The target is an archaeal acyl carrier protein.

Target sequence: MSIEEEVIKIVAEQFKIEESQINRNTKFVDDLKAKSIQIIEMCATMEDQFDIEIDMEEARKNKTVGEAIDYIEKLLKEK

Starting nanobody, numbered sequentially along the chain: QVQLQESGGGLVQAGGSLRLSCAASGNIFGDNFMGWYRQAPGKEREFVAAILRGGELIYADSVKGRFTISRDNAKNTVYLQMNSLKPEDTAVYYCASKLGRYWGQGTQVTVSS

Predicted starting complex, target first:
């Protein structure tokens, strides 16, 4: 499963929607109505799944799912 | 390694107030996430509040307007001011870092009606 597929699955599970409703342009706040606690929970899940450390202040700069995917891929390359 | 020590718990009447303290080691204090979680008997641990490195504050809906998180950098301490306490706030409160992955031993808060 690609990094993109894994991230989309985590997002879909958090917001209780189908993976098919999510693409790289999906906006956490505008489209998914994300609250801060949901972002914290997703970051914790991603830390566990990808075995990485996520800086919450940097992670919150990602406005779209695509930006979040790119951010996770960057952290994995730096690992 | 991680050193988190909670204090300030106790028994209080409904409508009362308590202030919890969390002393953190220098390496963990100033982490990108310092927060509070709580766990009532037979329930899952739940998020209460957090303060981010840049000062942003995050609260669970159930405590918003009643609880205030703050920090004192000189004392390496994070606080949780709890006002207008309710019996459903009864729980062990844990200071936490690393998005809730590290926490102390907890402090008991009991709110009587």
């Amino acid at each position: 499963m690609s990094i993109e597929e894994e991230v989309i699955k985590i997002v879909a599970e958090q917001f209780k929607i189908e993976e098919s409703q999510i693409n790289r342009n999906t906006k956490f706040v505008d489209d998914l109505k994300a609250k801060s606690i949901q972002i914290i929970e997703m970051c914790a899940t991603m830390e566990d799944q990808f075995d990485i450390e996520i800086d919450m202040e940097e992670a919150r700069k990602n406005k779209t799912v695509g930006e979040a995917i790119d951010y996770i891929e960057k952290l994995l390359k730096e690992k | 390694q991680v050193q988190l020590q909670e204090s300030g718990g106790g028994l209080v009447q409904a409508g009362g107030s308590l202030r919890l303290s969390c002393a953190a080691s220098g390496n963990i204090f100033g982490d990108n996430f310092m927060g509070w979680y709580r766990q009532a008997p037979g329930k899952e641990r739940e998020f209460v509040a957090a303060i981010l490195r840049g000062g942003e504050l995050i609260y669970a809906d159930s405590v918003k307007g009643r609880f205030t998180i703050s920090r004192d950098n000189a004392k390496n301490t994070v606080y949780l001011q709890m006002n207008s306490l309710k019996p459903e706030d009864t729980a062990v409160y844990y200071c936490a870092s690393k998005l809730g992955r590290y926490w102390g031993q907890g402090t008991q808060v009991t709110v009587s009606s």

Every structure here is modeled, and each verdict on binding is a prediction drawn from that model, with nothing measured.

The first mutant puts asparagine in place of the binder's Arg53 and Gly54 in CDR2 and Lys98 in CDR3. Arg53 and Lys98 form salt bridges with target Asp55 and Glu53 respectively, while the Gly54 backbone hydrogen-bonds to target Glu57. The mutant scores below the starting design, which remains the baseline. The model cannot place it reliably, perhaps because two positive charges facing an acidic surface disappear together.

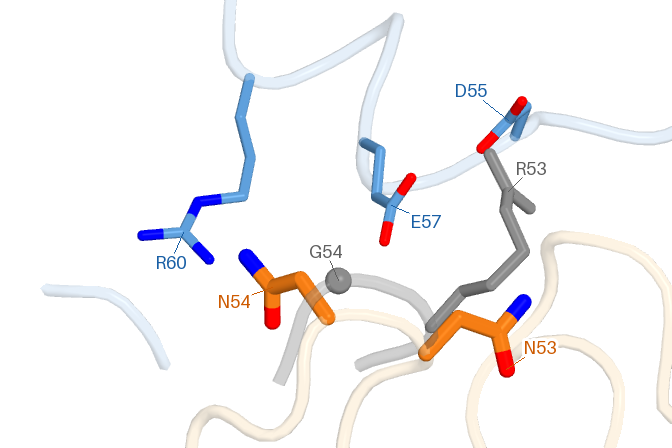
Asparagine in place of Arg53 and Gly54, with old side chains gray, new ones orange, and target Asp55, Glu57 and Arg60 blue. Each close-up shows one of several predicted models, with close polar atoms joined by dashes; some don't hold up in repeat predictions, and the text doesn't count them.

Next come aspartate in place of Leu52 and arginine in place of Lys98. The CDR2 leucine rests against target Met56 and Glu57, and the lysine pairs with target Glu53. These substitutions are predicted to weaken binding. No dependable pose emerges, but a carboxylate beside that methionine and glutamate is a plausible liability.

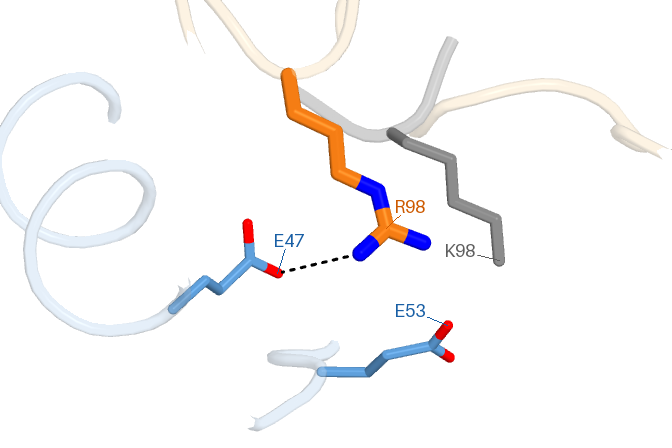
Arginine in place of Lys98, with target Glu47 and Glu53.

The third mutant has tyrosine in place of Phe33, histidine in place of Lys98 and methionine in place of Leu99. Phe33 in CDR1 touches target Ile40, Lys98 bridges to target Glu53, and Leu99 in CDR3 lies among target Ile40, Cys43, Ala44, Glu47 and Met56. By the model, it is less likely to bind. Its placement is uncertain, so disturbed packing and lost charge both remain possible causes.

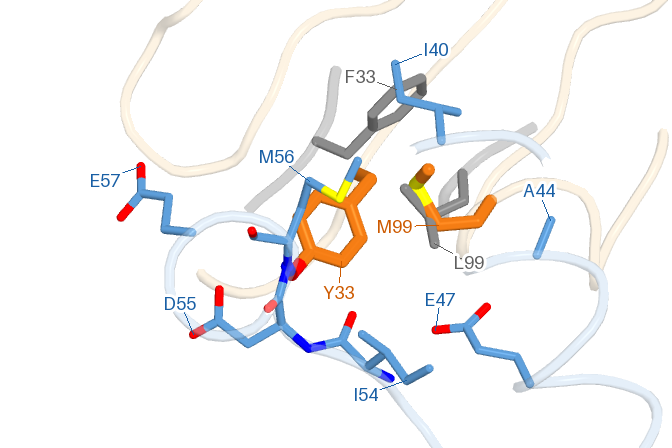
Methionine in place of Leu99 and tyrosine in place of Phe33, with target residues including Ile40, Ala44, Glu47 and Met56.

Serine in place of Glu56 and lysine in place of Arg101 alter two charged contacts: Glu56 in CDR2 pairs with target Arg60, and Arg101 in CDR3 with target Glu47 and Asp48. The combination scores below the baseline. There is no trustworthy structure to inspect, though serine's inability to form a salt bridge may contribute.

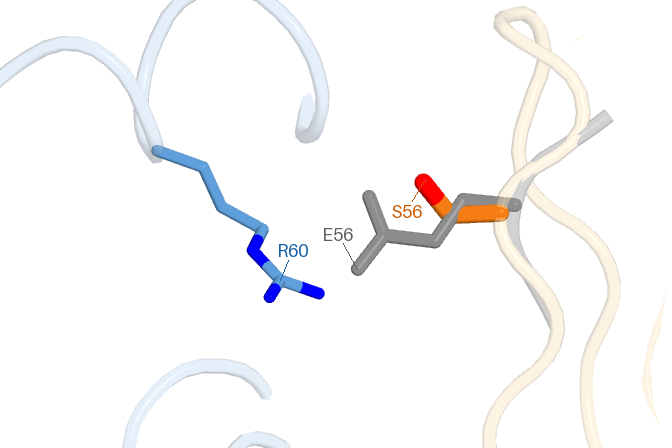
Serine in place of Glu56, overlaid on the baseline pose, with target Arg60.

Two loop glycines change next, with asparagine in place of Gly55 and leucine in place of Gly100. The first only grazes target Glu57, and the second has no lasting partner. This mutant scores above the baseline and replaces it. Leu100 packs against target Glu41 and Ala44, probably covering helix surface that glycine leaves bare, while Asn55 makes no steady contact. Elsewhere, framework Tyr37 gains a hydrogen bond to target Glu41, binder Asn32 reaches target Met56, and Leu52 trades that methionine for target Ile40. Binder Gly54 loses its backbone bond. The gain may belong to this whole adjustment.

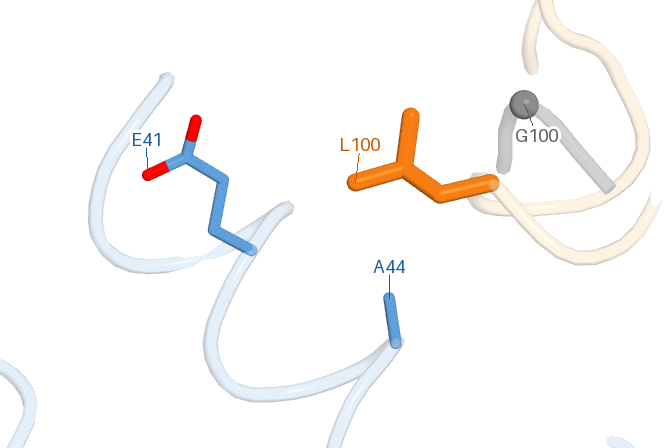
Leucine in place of Gly100, with target Glu41 and Ala44.

The sixth mutant carries threonine in place of Leu52, alanine in place of Gly54 and histidine in place of Arg101. Leu52 contacts target Ile40, Gly54 brushes target Glu57, and Arg101 engages target Glu47 and the backbone of target Ile52. Binding is predicted to weaken. The nanobody docks differently, with Thr52 on target Met56, Ala54 on target Glu53 and His101 unengaged. Threonine may be too small and polar to preserve the leucine's packing.

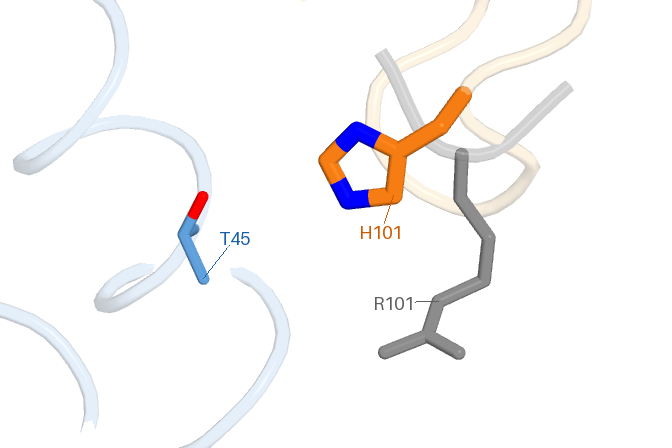
Histidine in place of Arg101, with target Thr45 and the old binder overlaid on the new pose.

Arginine in place of Leu52 comes with isoleucine in place of Leu100. The former leucine touches target Ile40, the latter target Glu41 and Ala44. The model finds this mutant less likely to bind. In a changed pose, Arg52 bridges to target Glu47, hydrogen-bonds to the target Ile54 backbone and lies against target Met56, while Ile100 has no steady partner. New polar bonds apparently fail to make up for the original packing.

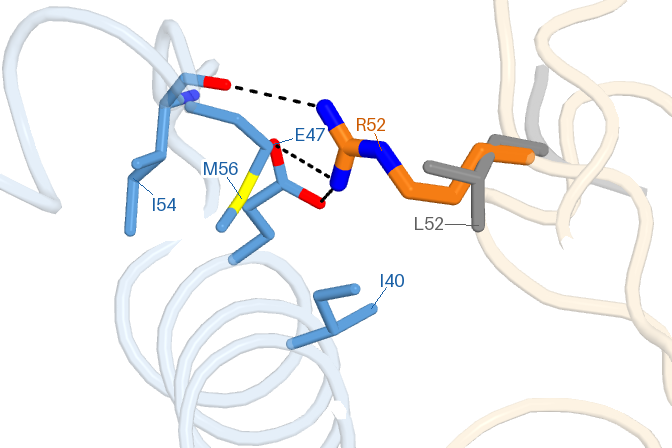
Arginine in place of Leu52, with target Ile40, Glu47, Ile54 and Met56 and the old binder overlaid on the new pose.

The eighth mutant uses tyrosine in place of Asn32 and lysine in place of Arg101. Asn32 in CDR1 hydrogen-bonds to target Asp55 and touches target Met56, while Arg101 holds target Glu47 and the target Ile52 backbone. The pair is predicted to strengthen binding and is carried forward. Tyr32 spreads across target Ile40, Met56 and Arg60 and hydrogen-bonds to that arginine, and binder Ile58 picks up target Ile37. Since Lys101 makes no lasting contact, the tyrosine's broad ring and polar tip are the likelier source of the gain, although it is not tested alone.

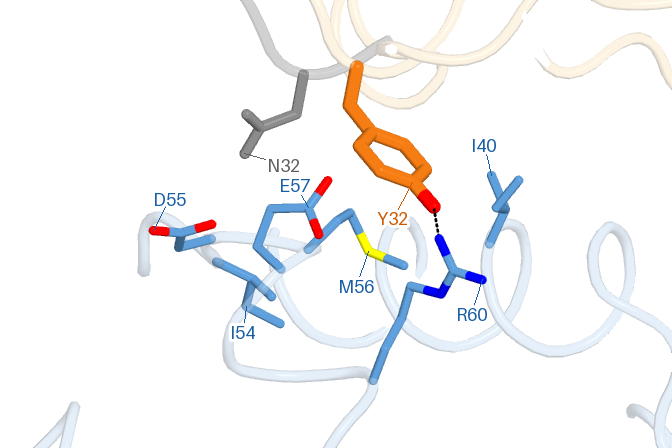
Tyrosine in place of Asn32, with target residues including Ile40, Asp55, Met56 and Arg60.

Tryptophan in place of Tyr32 and tyrosine in place of Leu99 enlarge two side chains. Tyr32 covers target Ile40, Met56 and Arg60, and Leu99 now meets target Cys43, Ala44, Glu47 and Met56. The mutant scores far below the baseline. Trp32 finds no stable contact, Tyr99 keeps all the leucine's partners except the cysteine, and binder Ile58 leaves target Ile37. The bulkier groups probably fit these surfaces poorly.

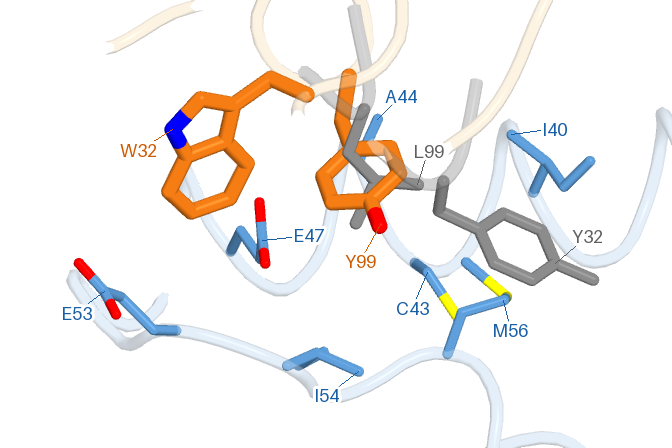
Tyrosine in place of Leu99 and tryptophan in place of Tyr32, with target residues including Ile40, Ala44, Glu47 and Met56.

The tenth mutant combines tyrosine in place of Glu56, methionine in place of Leu99 and tryptophan in place of Leu100. Glu56 now only skims target Ser36 and Arg60, whereas the leucines together cover target Glu41, Cys43, Ala44, Glu47 and Met56. By the model, it is much less likely to bind. No pose is convincing, so crowding of CDR3 against the target helix is only a guess.

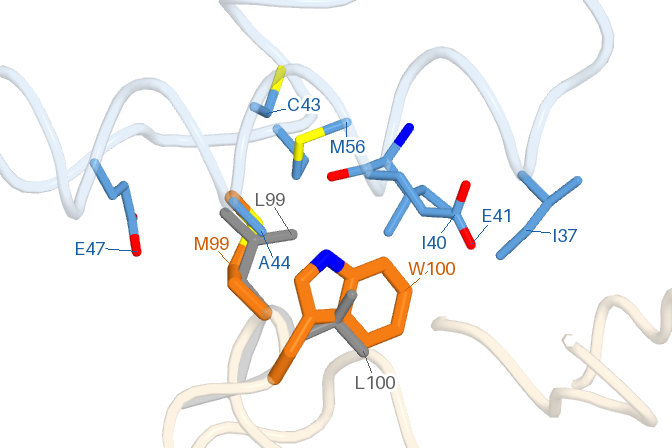
Methionine in place of Leu99 and tryptophan in place of Leu100, overlaid on the baseline pose, with target residues including Glu41, Ala44 and Met56.

Histidine in place of Ile58 accompanies tyrosine in place of Leu99. Ile58 in CDR2 leans on target Ile37, and Leu99 sits among target Cys43, Ala44, Glu47 and Met56. Predicted binding weakens sharply. His58 contacts target Ser36, and Tyr99 retains only target Met56. Binder Phe33 gains target Ile37 and binder Glu56 bonds to target Ser36, but these additions seem a poor exchange for two well-seated aliphatic side chains.

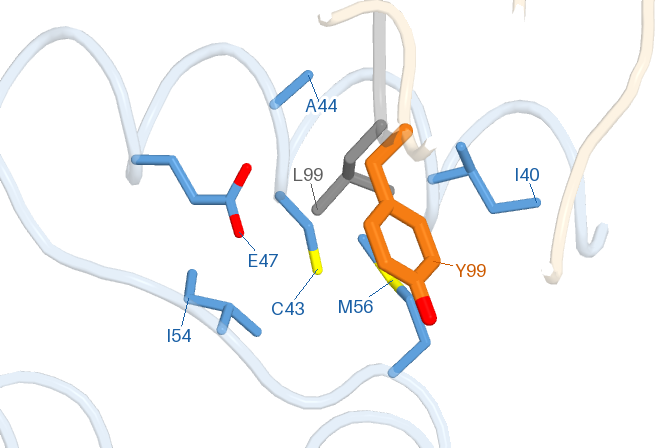
Tyrosine in place of Leu99, with target residues including Cys43, Ala44, Glu47 and Met56.

The twelfth mutant has lysine in place of Tyr32, tyrosine in place of Phe33 and threonine in place of Glu56. Both original rings touch target Ile40, Tyr32 also holds target Met56 and Arg60, and Glu56 barely reaches target Ser36 and Arg60. It scores far below the baseline. The pose changes, leaving Tyr33 on target Ile40 and Ala44, and Lys32 and Thr56 without steady partners. Lysine lacks a flat packing face and may be repelled by target Arg60.

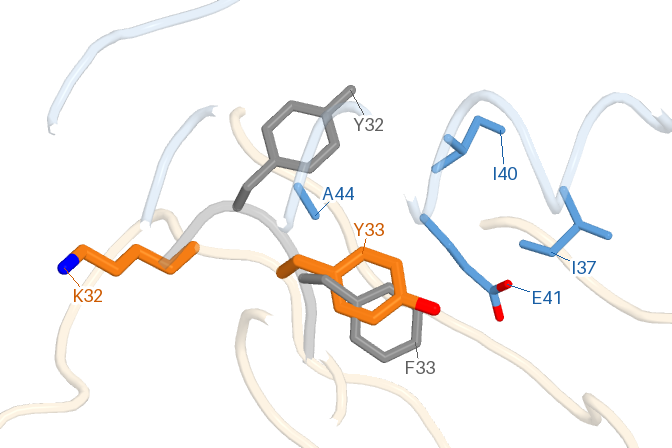
Tyrosine in place of Phe33 and lysine in place of Tyr32, with target Ile37, Ile40, Glu41 and Ala44 and the old binder overlaid on the new pose.

Tyrosine in place of Phe33 returns, alongside methionine in place of Arg53 and glycine in place of Glu56. Phe33 packs against target Ile40, while Arg53 lightly touches target Glu57, and Glu56 target Ser36 and Arg60. The model makes binding much less likely and settles on no clear pose. All three mutants containing Tyr33 lose ground, suggesting that a hydroxyl is unwelcome at this nonpolar contact, though each has other substitutions.

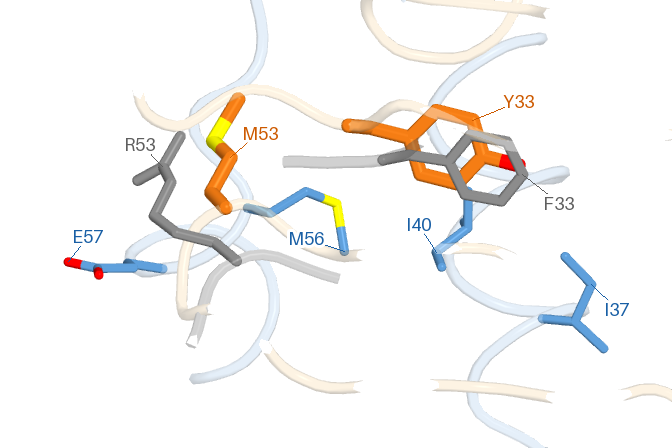
Tyrosine in place of Phe33 and methionine in place of Arg53, with target Ile37, Ile40, Met56 and Glu57.

The fourteenth mutant puts threonine in place of Tyr32, methionine in place of Leu52 and valine in place of Ile58. Tyr32 spans target Ile40, Met56 and Arg60, Leu52 meets target Ile40, and Ile58 meets target Ile37. Binding is predicted to weaken greatly. The nanobody adopts another pose, with Thr32 disengaged, Met52 on target Cys43, Ala44, Glu47 and Met56, and Val58 on target Ile40 and Met56. Losing the tyrosine may remove an anchor for the earlier arrangement.

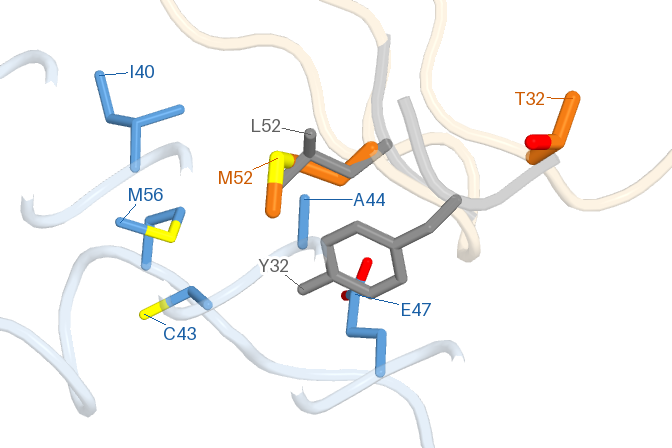
Methionine in place of Leu52 and threonine in place of Tyr32, with target Ile40, Cys43, Ala44, Glu47 and Met56 and the old binder overlaid on the new pose.

Next are aspartate in place of Phe29 in CDR1, serine in place of Arg53 and glycine in place of Lys98. In this baseline, Phe29 and Lys98 have no steady partners, and Arg53 just brushes target Glu57. The mutant is more likely to bind, by the model, and becomes the baseline. Ser53 hydrogen-bonds to target Glu57, Gly98 grazes target Glu47, and Asp29 stays unengaged. A short hydroxyl may suit this edge better than a long, mobile arginine, but the three effects cannot be separated. Unlike in the first mutant, replacing Arg53 and Lys98 now sacrifices no salt bridges.

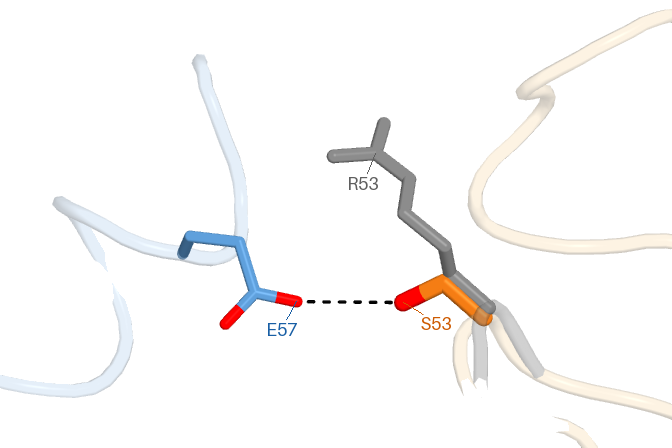
Serine in place of Arg53, with target Glu57.

The sixteenth mutant has glycine in place of Leu52, threonine in place of Ile58 and isoleucine in place of Leu99. Leu52 touches target Ile40, Ile58 target Ile37, and Leu99 target Ala44, Glu47 and Met56. It scores far below the baseline. Gly52 loses contact, Thr58 keeps its partner, and Ile99 adds target Cys43 and Ile54. As the pose shifts, binder Phe33 and Glu56 gain contacts, but Tyr32 loses its packing on target Ile40 and Met56 and its hydrogen bond to target Arg60. Those losses probably outweigh the additions.

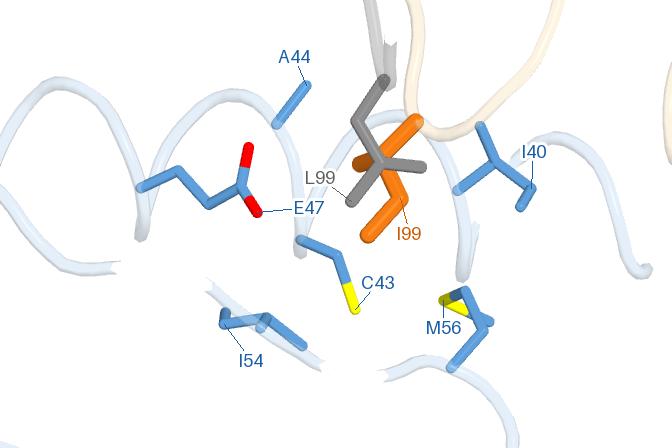
Isoleucine in place of Leu99, with target residues including Cys43, Ala44, Ile54 and Met56.

Tyrosine in place of Ser53 is paired with phenylalanine in place of Leu99. The serine bonds to target Glu57, and the leucine lies on target Ala44, Glu47 and Met56. The substitutions are predicted to weaken binding severely. Tyr53 hardly reaches its glutamate, while Phe99 gains target Ile40, Cys43 and Ile54 but leaves the alanine. Binder Tyr32 also stops packing against target Arg60. Both the missing hydrogen bond and an oversized ring could be responsible.

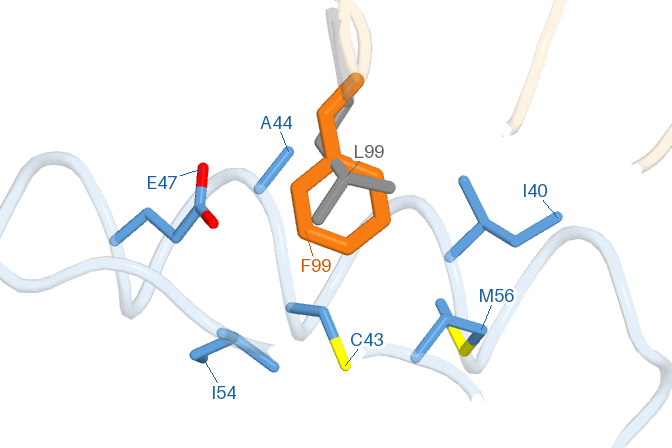
Phenylalanine in place of Leu99, with target residues including Ile40, Cys43, Ala44 and Ile54.

The best design is the fifteenth mutant, which scores far above the start and carries Asp29, Tyr32, Ser53, Asn55, Gly98, Leu100 and Lys101.

Its sequence: QVQLQESGGGLVQAGGSLRLSCAASGNIDGDYFMGWYRQAPGKEREFVAAILSGNELIYADSVKGRFTISRDNAKNTVYLQMNSLKPEDTAVYYCASGLLKYWGQGTQVTVSS

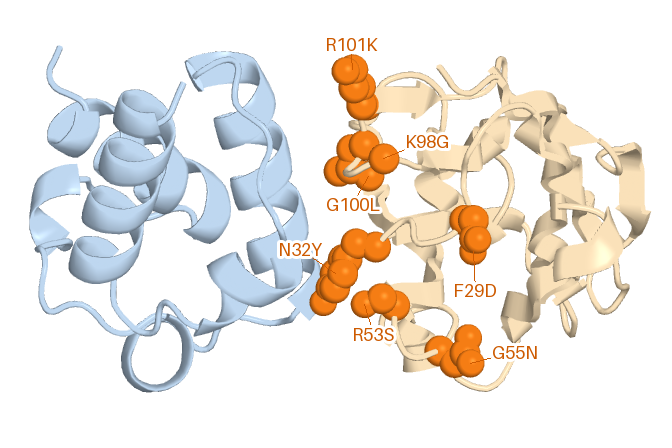
The final complex, with the target pale blue, the binder pale orange and side chains that differ from the start as orange spheres.

The predictions favor a binder that covers the target's helical patch around Ile37, Ile40, Ala44 and Met56 with closely fitted, mostly nonpolar side chains. Binder Phe33 and Leu52 cover target Ile40, binder Phe47 and Ile58 cover target Ile37, and leucines at 99 and 100 share target Ala44. Position 32 favors tyrosine, which both packs and hydrogen-bonds to target Arg60. Polar contacts complete the interface: Ser53 with target Glu57, and framework Tyr37 and Asp61 with target Glu41 and Lys35 respectively.

The model disfavors mutants with aromatic bulk at 99 or 100, a charged or very small residue at 52, or tyrosine at 33. Every mutant replacing Tyr32, Leu52 or Leu99 scores lower, although always with other substitutions present. The starting salt bridges from binder positions 53, 98 and 101 appear dispensable once the packing is extended, and extra contacts are unlikely to help if they dislodge that packing.